# Substitutions in a minibinder against DNA polymerase III subunit chi

Our target was the chi subunit of bacterial DNA polymerase III.

Target sequence: MTQIIFYSTAPLQVENTLFTLIEKSLEKGYKSLLLFQNKEKCSVIDEKLWTYKQNSFLPHLSEDEKISDEIDIPIYLSTKNENPYKADLLFSIDGFLPDNINNFERLIIIVDVNDKALLEKYKKYYLDINKDFEDIVFYKSDDNGKWIEENFMR

Starting minibinder, 72 residues: MKEIVEIIEDALSQVSSVANRLMAEQLYYGALDEIIIEFKKWAGGDISEKTFKEELEKIKVKYVQMGERLLN

Modelled complex:
Amino acid sequence: MTQIIFYSTAPLQVENTLFTLIEKSLEKGYKSLLLFQNKEKCSVIDEKLWTYKQNSFLPHLSEDEKISDEIDIPIYLSTKNENPYKADLLFSIDGFLPDNINNFERLIIIVDVNDKALLEKYKKYYLDINKDFEDIVFYKSDDNGKWIEENFMR
Amino acid sequence: MKEIVEIIEDALSQVSSVANRLMAEQLYYGALDEIIIEFKKWAGGDISEKTFKEELEKIKVKYVQMGERLLN
């Protein structure tokens, strides 16, 4: 059963939170799919992933690139609700509302504490799907940057 | 893919260790840009893994040599 994790980040920390989680997931051997509603946001994240941290190469490709069937890409970025490279983890940060998520180990949603419109969009999504999933966790960043389990979707 | 990432990170580490100045950053990002191009060729099936590793070595040597010239 897919675990659903919601992160409410400190202001302006969505991208750093995403990249940290992607890096740790790669280290643990997970494959990640990043889904975007907005192609421009996808391109920005694609570019920033290359330079996130010096001496940390995050191998990734996007939907616009040619990918050989012989390559096992661990990080894939797309605007389509498809899982062509059999990712284990699904990330959404820009309001993409994925469906048919049962084949993922985790769905990870990351929202800035100050982004009220996006929070409301993800709250509606949560209310639509929560009865179908038993493992839903909420983390909020405290004033010291530590993650505290707190249901901020109520 | 883990072996490839380790080889890339080692190459970039060698490039960045030549100098700890603004030019060292430009050398690092220059090497990274060329490595990304070759990585995408390999991932797209345009070159073999062997060819990719050969191109990676050439990129590393090129940028290390540029950095060494800046120390003189």
């Amino acid at each position: 059963m897919t675990q659903i994790i919601f992160y409410s980040t400190a202001p302006l920390q969505v991208e750093n939170t995403l990249f940290t989680l992607i890096e740790k997931s790669l280290e643990k051997g997970y494959k990640s799919l990043l889904l975007f509603q907005n192609k421009e946001k996808c391109s920005v994240i694609d570019e920033k992933l290359w330079t996130y941290k010096q001496n940390s190469f995050l191998p990734h490709l996007s939907e616009d690139e040619k990918i050989s069937d012989e390559i096992d890409i661990p990080i894939y970025l797309s605007t389509k609700n498809e899982n062509p490279y059999k990712a284990d983890l699904l990330f959404s940060i820009d309001g993409f509302l994925p469906d048919n998520i049962n084949n993922f180990e985790r769905l990870i949603i990351i929202v800035d504490v100050n982004d009220k419109a996006l929070l409301e969009k993800y709250k509606k999504y949560y209310l639509d799907i929560n009865k179908d999933f038993e493992d839903i966790v909420f983390y909020k960043s405290d004033d010291n940057g530590k993650w505290i389990e707190e249901n901020f979707m109520r | 893919m883990k072996e490839i990432v380790e080889i890339i990170e080692d190459a970039l580490s060698q490039v960045s260790s030549v100098a700890n100045r603004l030019m060292a950053e430009q050398l690092y990002y220059g090497a990274l840009d060329e490595i990304i191009i070759e990585f995408k060729k390999w991932a797209g099936g345009d070159i073999s893994e062997k060819t990719f590793k050969e191109e990676l070595e050439k990129i590393k040597v090129k940028y290390v040599q540029m950095g060494e010239r800046l120390l003189n």

Every structure and every effect on binding that follows was computed, and none was measured.

## Step 1: E9D/I36K

With E9D/I36K introduced into the binder, predicted affinity rose. In helix 1, the shorter D9 kept the hydrogen bond to the backbone of target F57 but gave up side-chain packing. In helix 2, K36 still lay against target W50 and added a salt bridge to target E47. That charge pair may have helped, though neither substitution was tested alone. This variant became our template, the best design so far and the base for the next step.

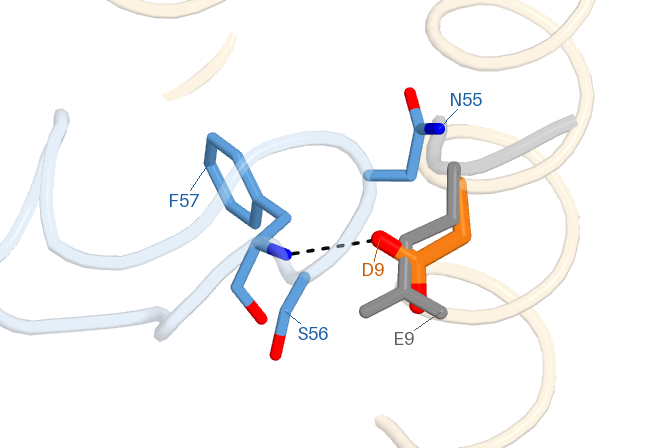
E9D beside target N55, S56 and F57, with the old side chain gray, the new one orange and target residues blue. Dashes in these pictures mark polar contacts in a single prediction; the text goes by what most predictions agree on, which may be fewer bonds.

## Step 2: L32W/A43S

For L32W/A43S, we expected much weaker binding than the template's. Both helix 2 positions actually gained neighbors: W32 reached target W50, and S43 touched target I71. So the contacts didn't explain the loss, although tryptophan may have been too bulky. We kept the template.

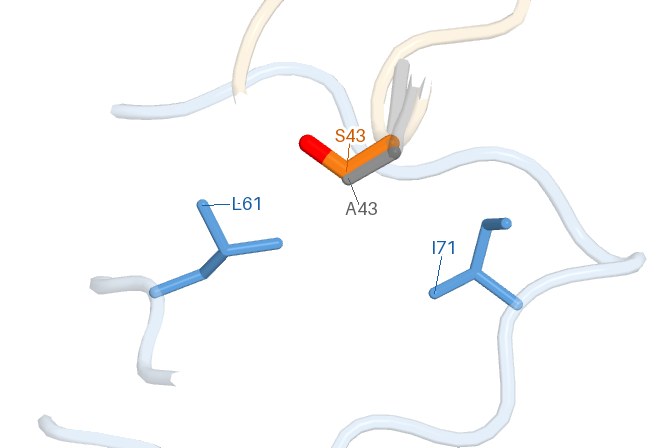
A43S with target L61 and I71.

## Step 3: Y28G/F39M

Under Y28G/F39M, predicted affinity went down sharply, and the binder could not be placed reliably. Y28 had hydrogen-bonded to the backbone of target N55, while F39 had nestled among target W50, F57, P59, L61 and I73. Removing both rings from helix 2 plausibly cost too much packing.

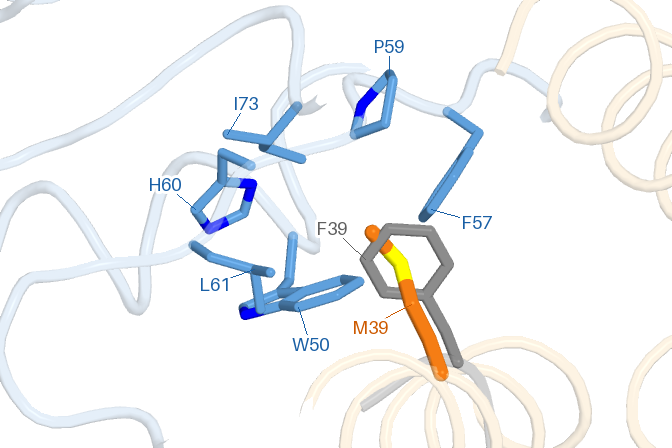
F39M among target W50, F57, P59, L61 and I73.

## Step 4: K36I/A43V

There was reason to expect that K36I/A43V made binding stronger. Restoring I36 sacrificed the salt bridge but kept contact with target W50. V43 added hydrophobic contact with target L61 and I71 while holding its backbone hydrogen bond to target S68. The bridge, then, looked dispensable, and we had a new template.

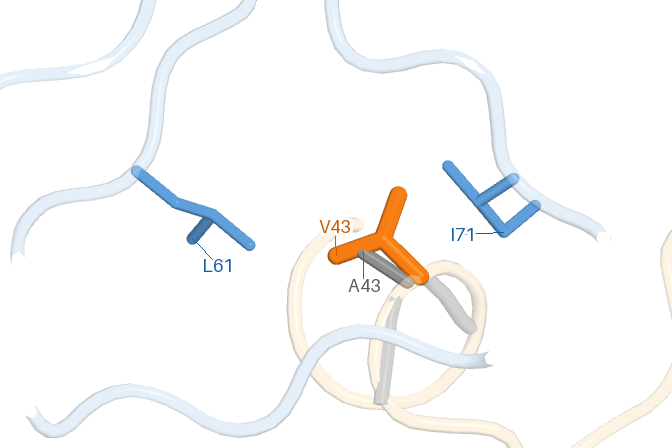
A43V with target L61 and I71.

## Step 5: Y28L/D46E

The Y28L/D46E variant showed greatly reduced predicted binding. L28 still touched target Q54 but, with no hydroxyl, lost the bond to target N55. In the loop after helix 2, E46 lost the salt bridge to target K66 despite keeping its charge, suggesting that length mattered. We set this pair aside.

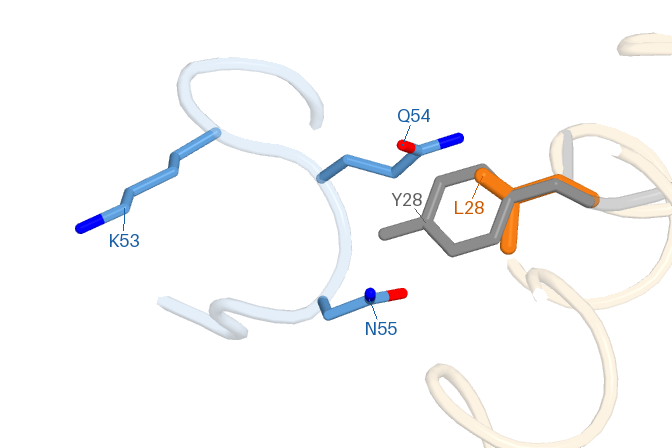
Y28L near target K53, Q54 and N55.

## Step 6: I8L/L12T/L32T

With I8L/L12T/L32T introduced, predicted affinity fell steeply, and no dependable complex emerged. All three original side chains, from helices 1 and 2, had pressed against target F57. The smaller, more polar threonines probably made a poor home for that ring.

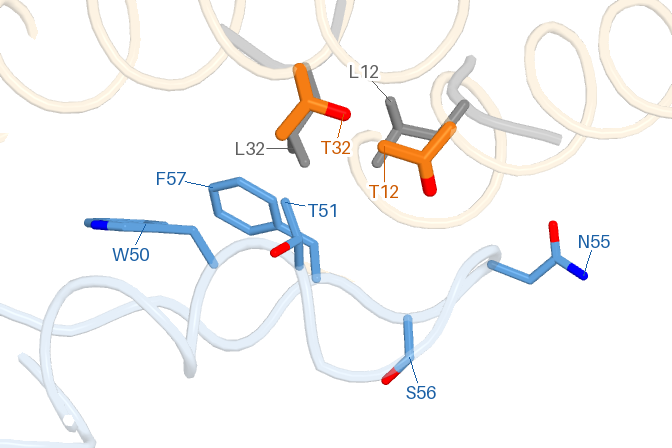
L32T and L12T around target T51, N55 and F57.

## Step 7: L32Y/F39Y

For L32Y/F39Y, we expected binding far weaker than the template's, and the binder's position was again uncertain. L32 and F39 had both touched target F57. Added bulk and hydroxyls may have fitted badly in this greasy patch, but we had no trustworthy structure to check.

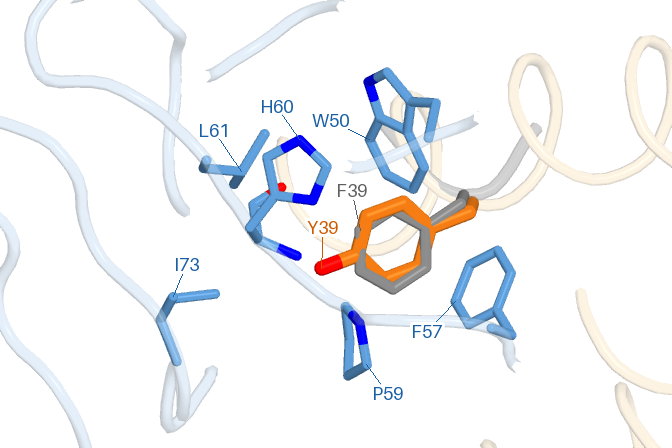
F39Y among target W50, F57, P59 and I73.

## Step 8: M1P/Y29L/K40E/D46H

Under M1P/Y29L/K40E/D46H, computed affinity dropped heavily, with no convincing binding geometry. M1 had covered target P59 and P74, and Y29 had met target T51. K40 and D46 had formed salt bridges with target E65 and K66, respectively. Disrupting that charge pattern was one likely cost. The template stayed.

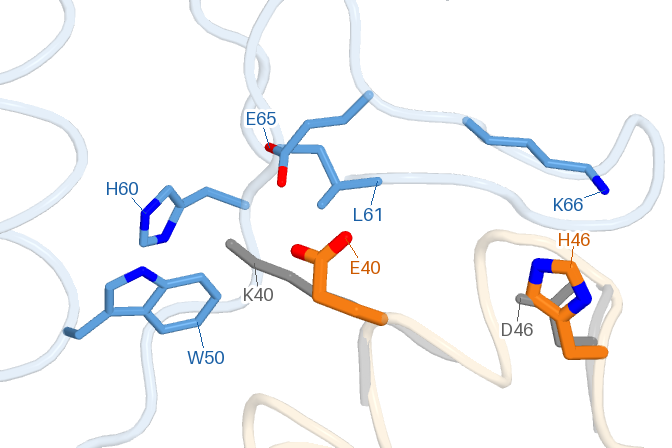
K40E and D46H near target E65 and K66, laid onto the earlier design's pose.

## Step 9: L22A/E25P/V43A

We had reason to expect that L22A/E25P/V43A strengthened binding. Positions 22 and 25 made no lasting target contact before or after. A43 kept its backbone bond to target S68 but lost valine's packing, while binder F39 regained target L61. These contacts hardly explained the gain; perhaps proline steadied the beginning of helix 2. We carried all three forward.

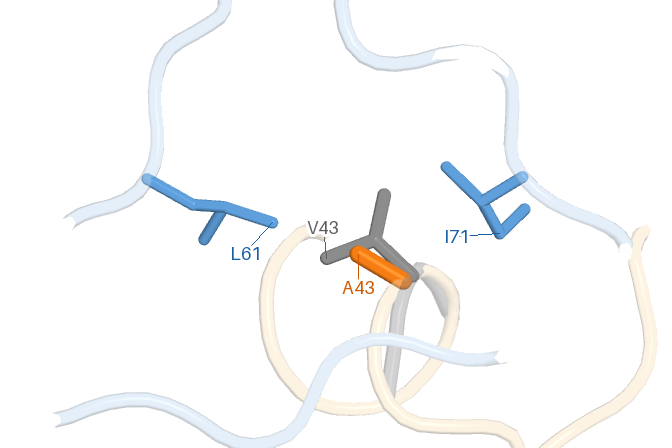
V43A with target L61 and I71.

## Step 10: D9E/S17V/G44Y/F52L

The D9E/S17V/G44Y/F52L variant showed improved predicted binding. Glycine 44, late in helix 2, had only grazed the target. Tyrosine there spread across target L61, E65 and K66 and hydrogen-bonded to E65. E9 recovered packing against target S56 and F57, while positions 17 and 52 stayed out of steady contact. Y44 was the most visible gain, though never isolated. This became the template.

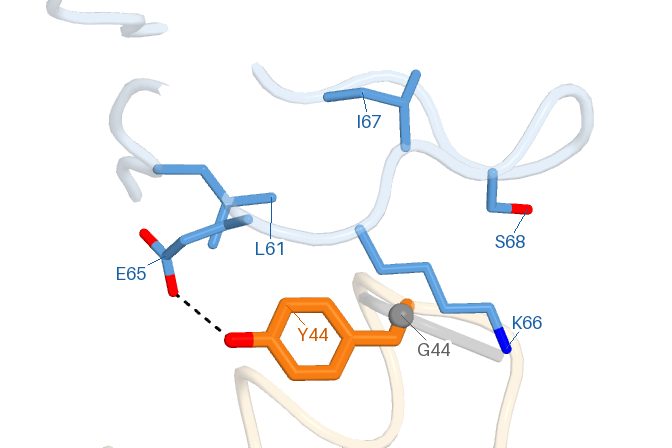
G44Y beside target L61, E65 and K66.

## Step 11: M1H/I8F/I36K

With M1H/I8F/I36K introduced, modelled affinity fell a long way. H1 hydrogen-bonded to target D72 but left target P59 and I73. F8 still met target F57, and K36 touched target W50, this time without a salt bridge. Losing methionine's hydrophobic cover or crowding F57 may have outweighed the new bond.

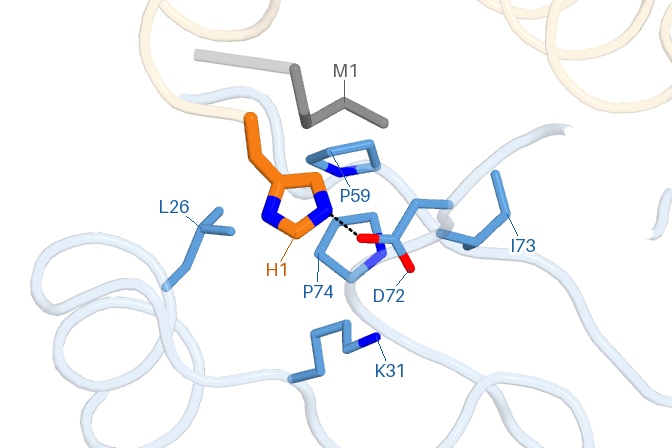
M1H near target K31, P59, D72, I73 and P74.

## Step 12: I8M/S16A/L32V

For I8M/S16A/L32V, we expected far weaker binding than the template's. M8 stayed against target F57, but the shorter V32 no longer reached it. In helix 1, A16 lacked the hydroxyl for serine's hydrogen bond to target Q54. Either loss could have contributed, and we dropped the variant.

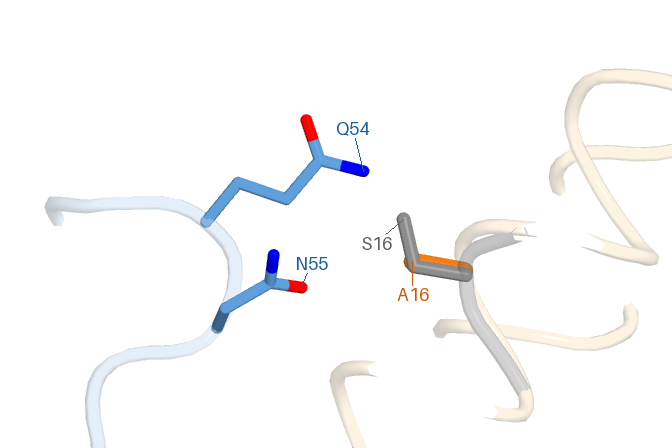
S16A beside target Q54 and N55.

## Step 13: Y28N/A43L/D46Q

Under Y28N/A43L/D46Q, predicted affinity went down. The short N28 lost its hold on target Q54 and N55, and the neutral Q46 lost the bridge to target K66. L43 touched target I71 and I73 and restored the backbone bond to target S68, apparently without making up the difference.

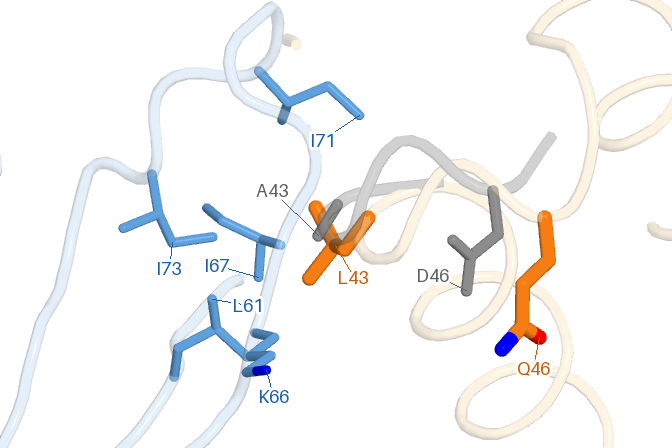
A43L and D46Q near target L61, K66, I71 and I73.

## Step 14: K40M/Y44Q

There was reason to expect that K40M/Y44Q made binding weaker. M40 preserved lysine's packing but could not pair with the charge of target E65. Q44 left target L61 and traded the hydrogen bond to E65 for one to the backbone of target K66. Losing those polar links to E65 probably hurt, so the template stood.

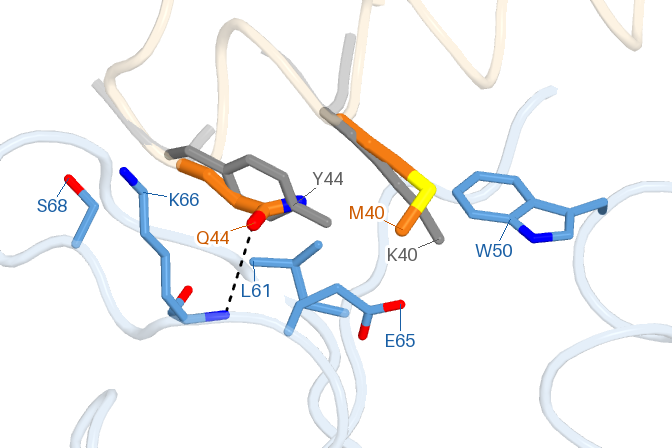
Y44Q and K40M near target W50, L61, E65 and K66.

## Step 15: F39I/Y44A

The F39I/Y44A variant showed greatly reduced predicted binding. I39 kept target F57 but lost target W50 and P59, and A44 touched only target K66. Binder D46 also lost its salt bridge. The smaller side chains seemed unable to fill the space the rings had occupied.

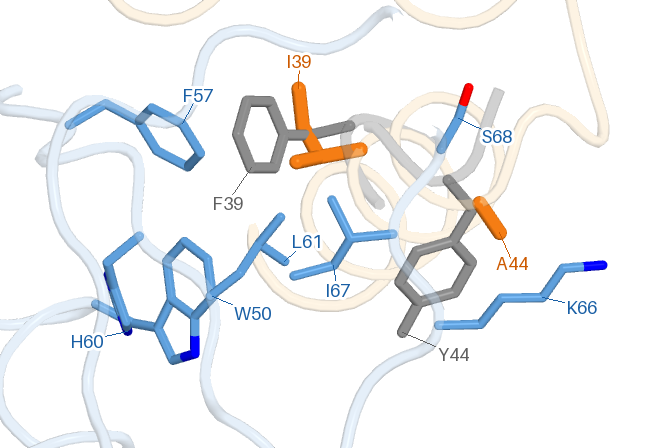
Y44A and F39I near target W50, F57, L61 and K66.

## Step 16: E9N/S16P/Y44M/D46E

With E9N/S16P/Y44M/D46E introduced, predicted affinity fell. N9 kept the bond to the backbone of target F57 but lost its packing. P16, a likely strain on helix 1, lost target Q54. M44 touched target E65 without a hydrogen bond, and E46 again missed target K66. We couldn't apportion the loss, and kept the template.

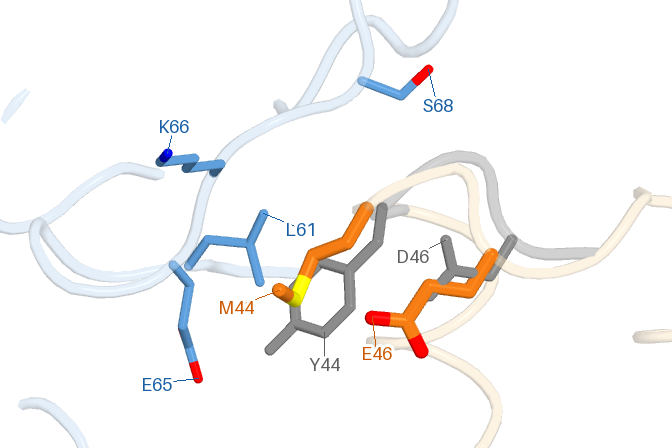
Y44M and D46E near target L61, E65 and K66.

## Step 17: K40E/Y44F

For K40E/Y44F, we expected much weaker binding than the template's, and no reliable placement was found. K40 and Y44 had both bonded to target E65. Glutamate at 40 would be expected to repel it, and phenylalanine had no hydroxyl to offer.

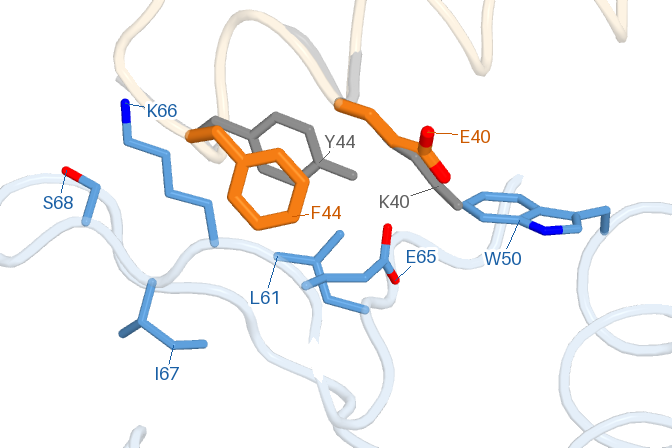
Y44F and K40E around target W50, L61, E65 and K66, laid onto the earlier design's pose.

## The final design

The best design came from step 10, with a confidently modelled interface and far stronger predicted binding than the start. Positions 9, 36 and 43 had returned to their original residues, leaving S17V/L22A/E25P/G44Y/F52L.

Final sequence: MKEIVEIIEDALSQVSVVANRAMAPQLYYGALDEIIIEFKKWAYGDISEKTLKEELEKIKVKYVQMGERLLN

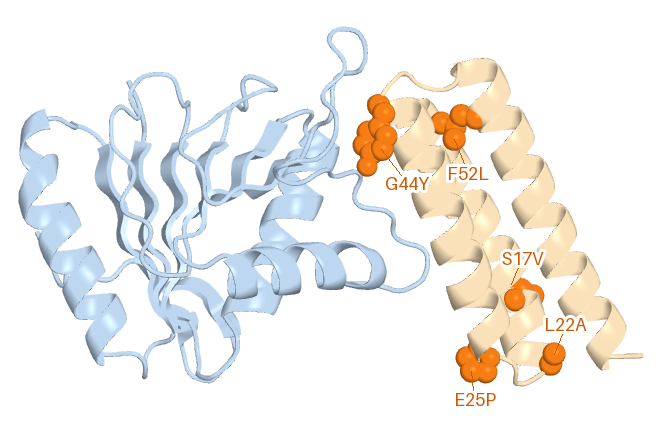
The final complex, with the target pale blue, the binder pale orange and side chains that differ from the start as orange spheres.

## What the predictions favored

Substitutions always came in groups, so these preferences were inferences. The predictions favored hydrophobic cover for target W50, F57 and P59: phenylalanine at binder position 39, medium-sized aliphatic side chains at 8, 32 and 36, and methionine at 1. Every variant that replaced F39 or L32 fared much worse.

Around that core, they favored well-placed polar partners. Binder Y28 and S16 engaged target N55 and Q54, K40 and Y44 held target E65, and D46 paired with target K66. Position 9 accepted either acid for its bond to the backbone of target F57, and position 43 accepted alanine or valine.

The things to avoid, by these predictions, were resizing the side chains around target F57, shrinking Y28 or Y44, removing or reversing the charge at 40, and replacing D46, even with glutamate.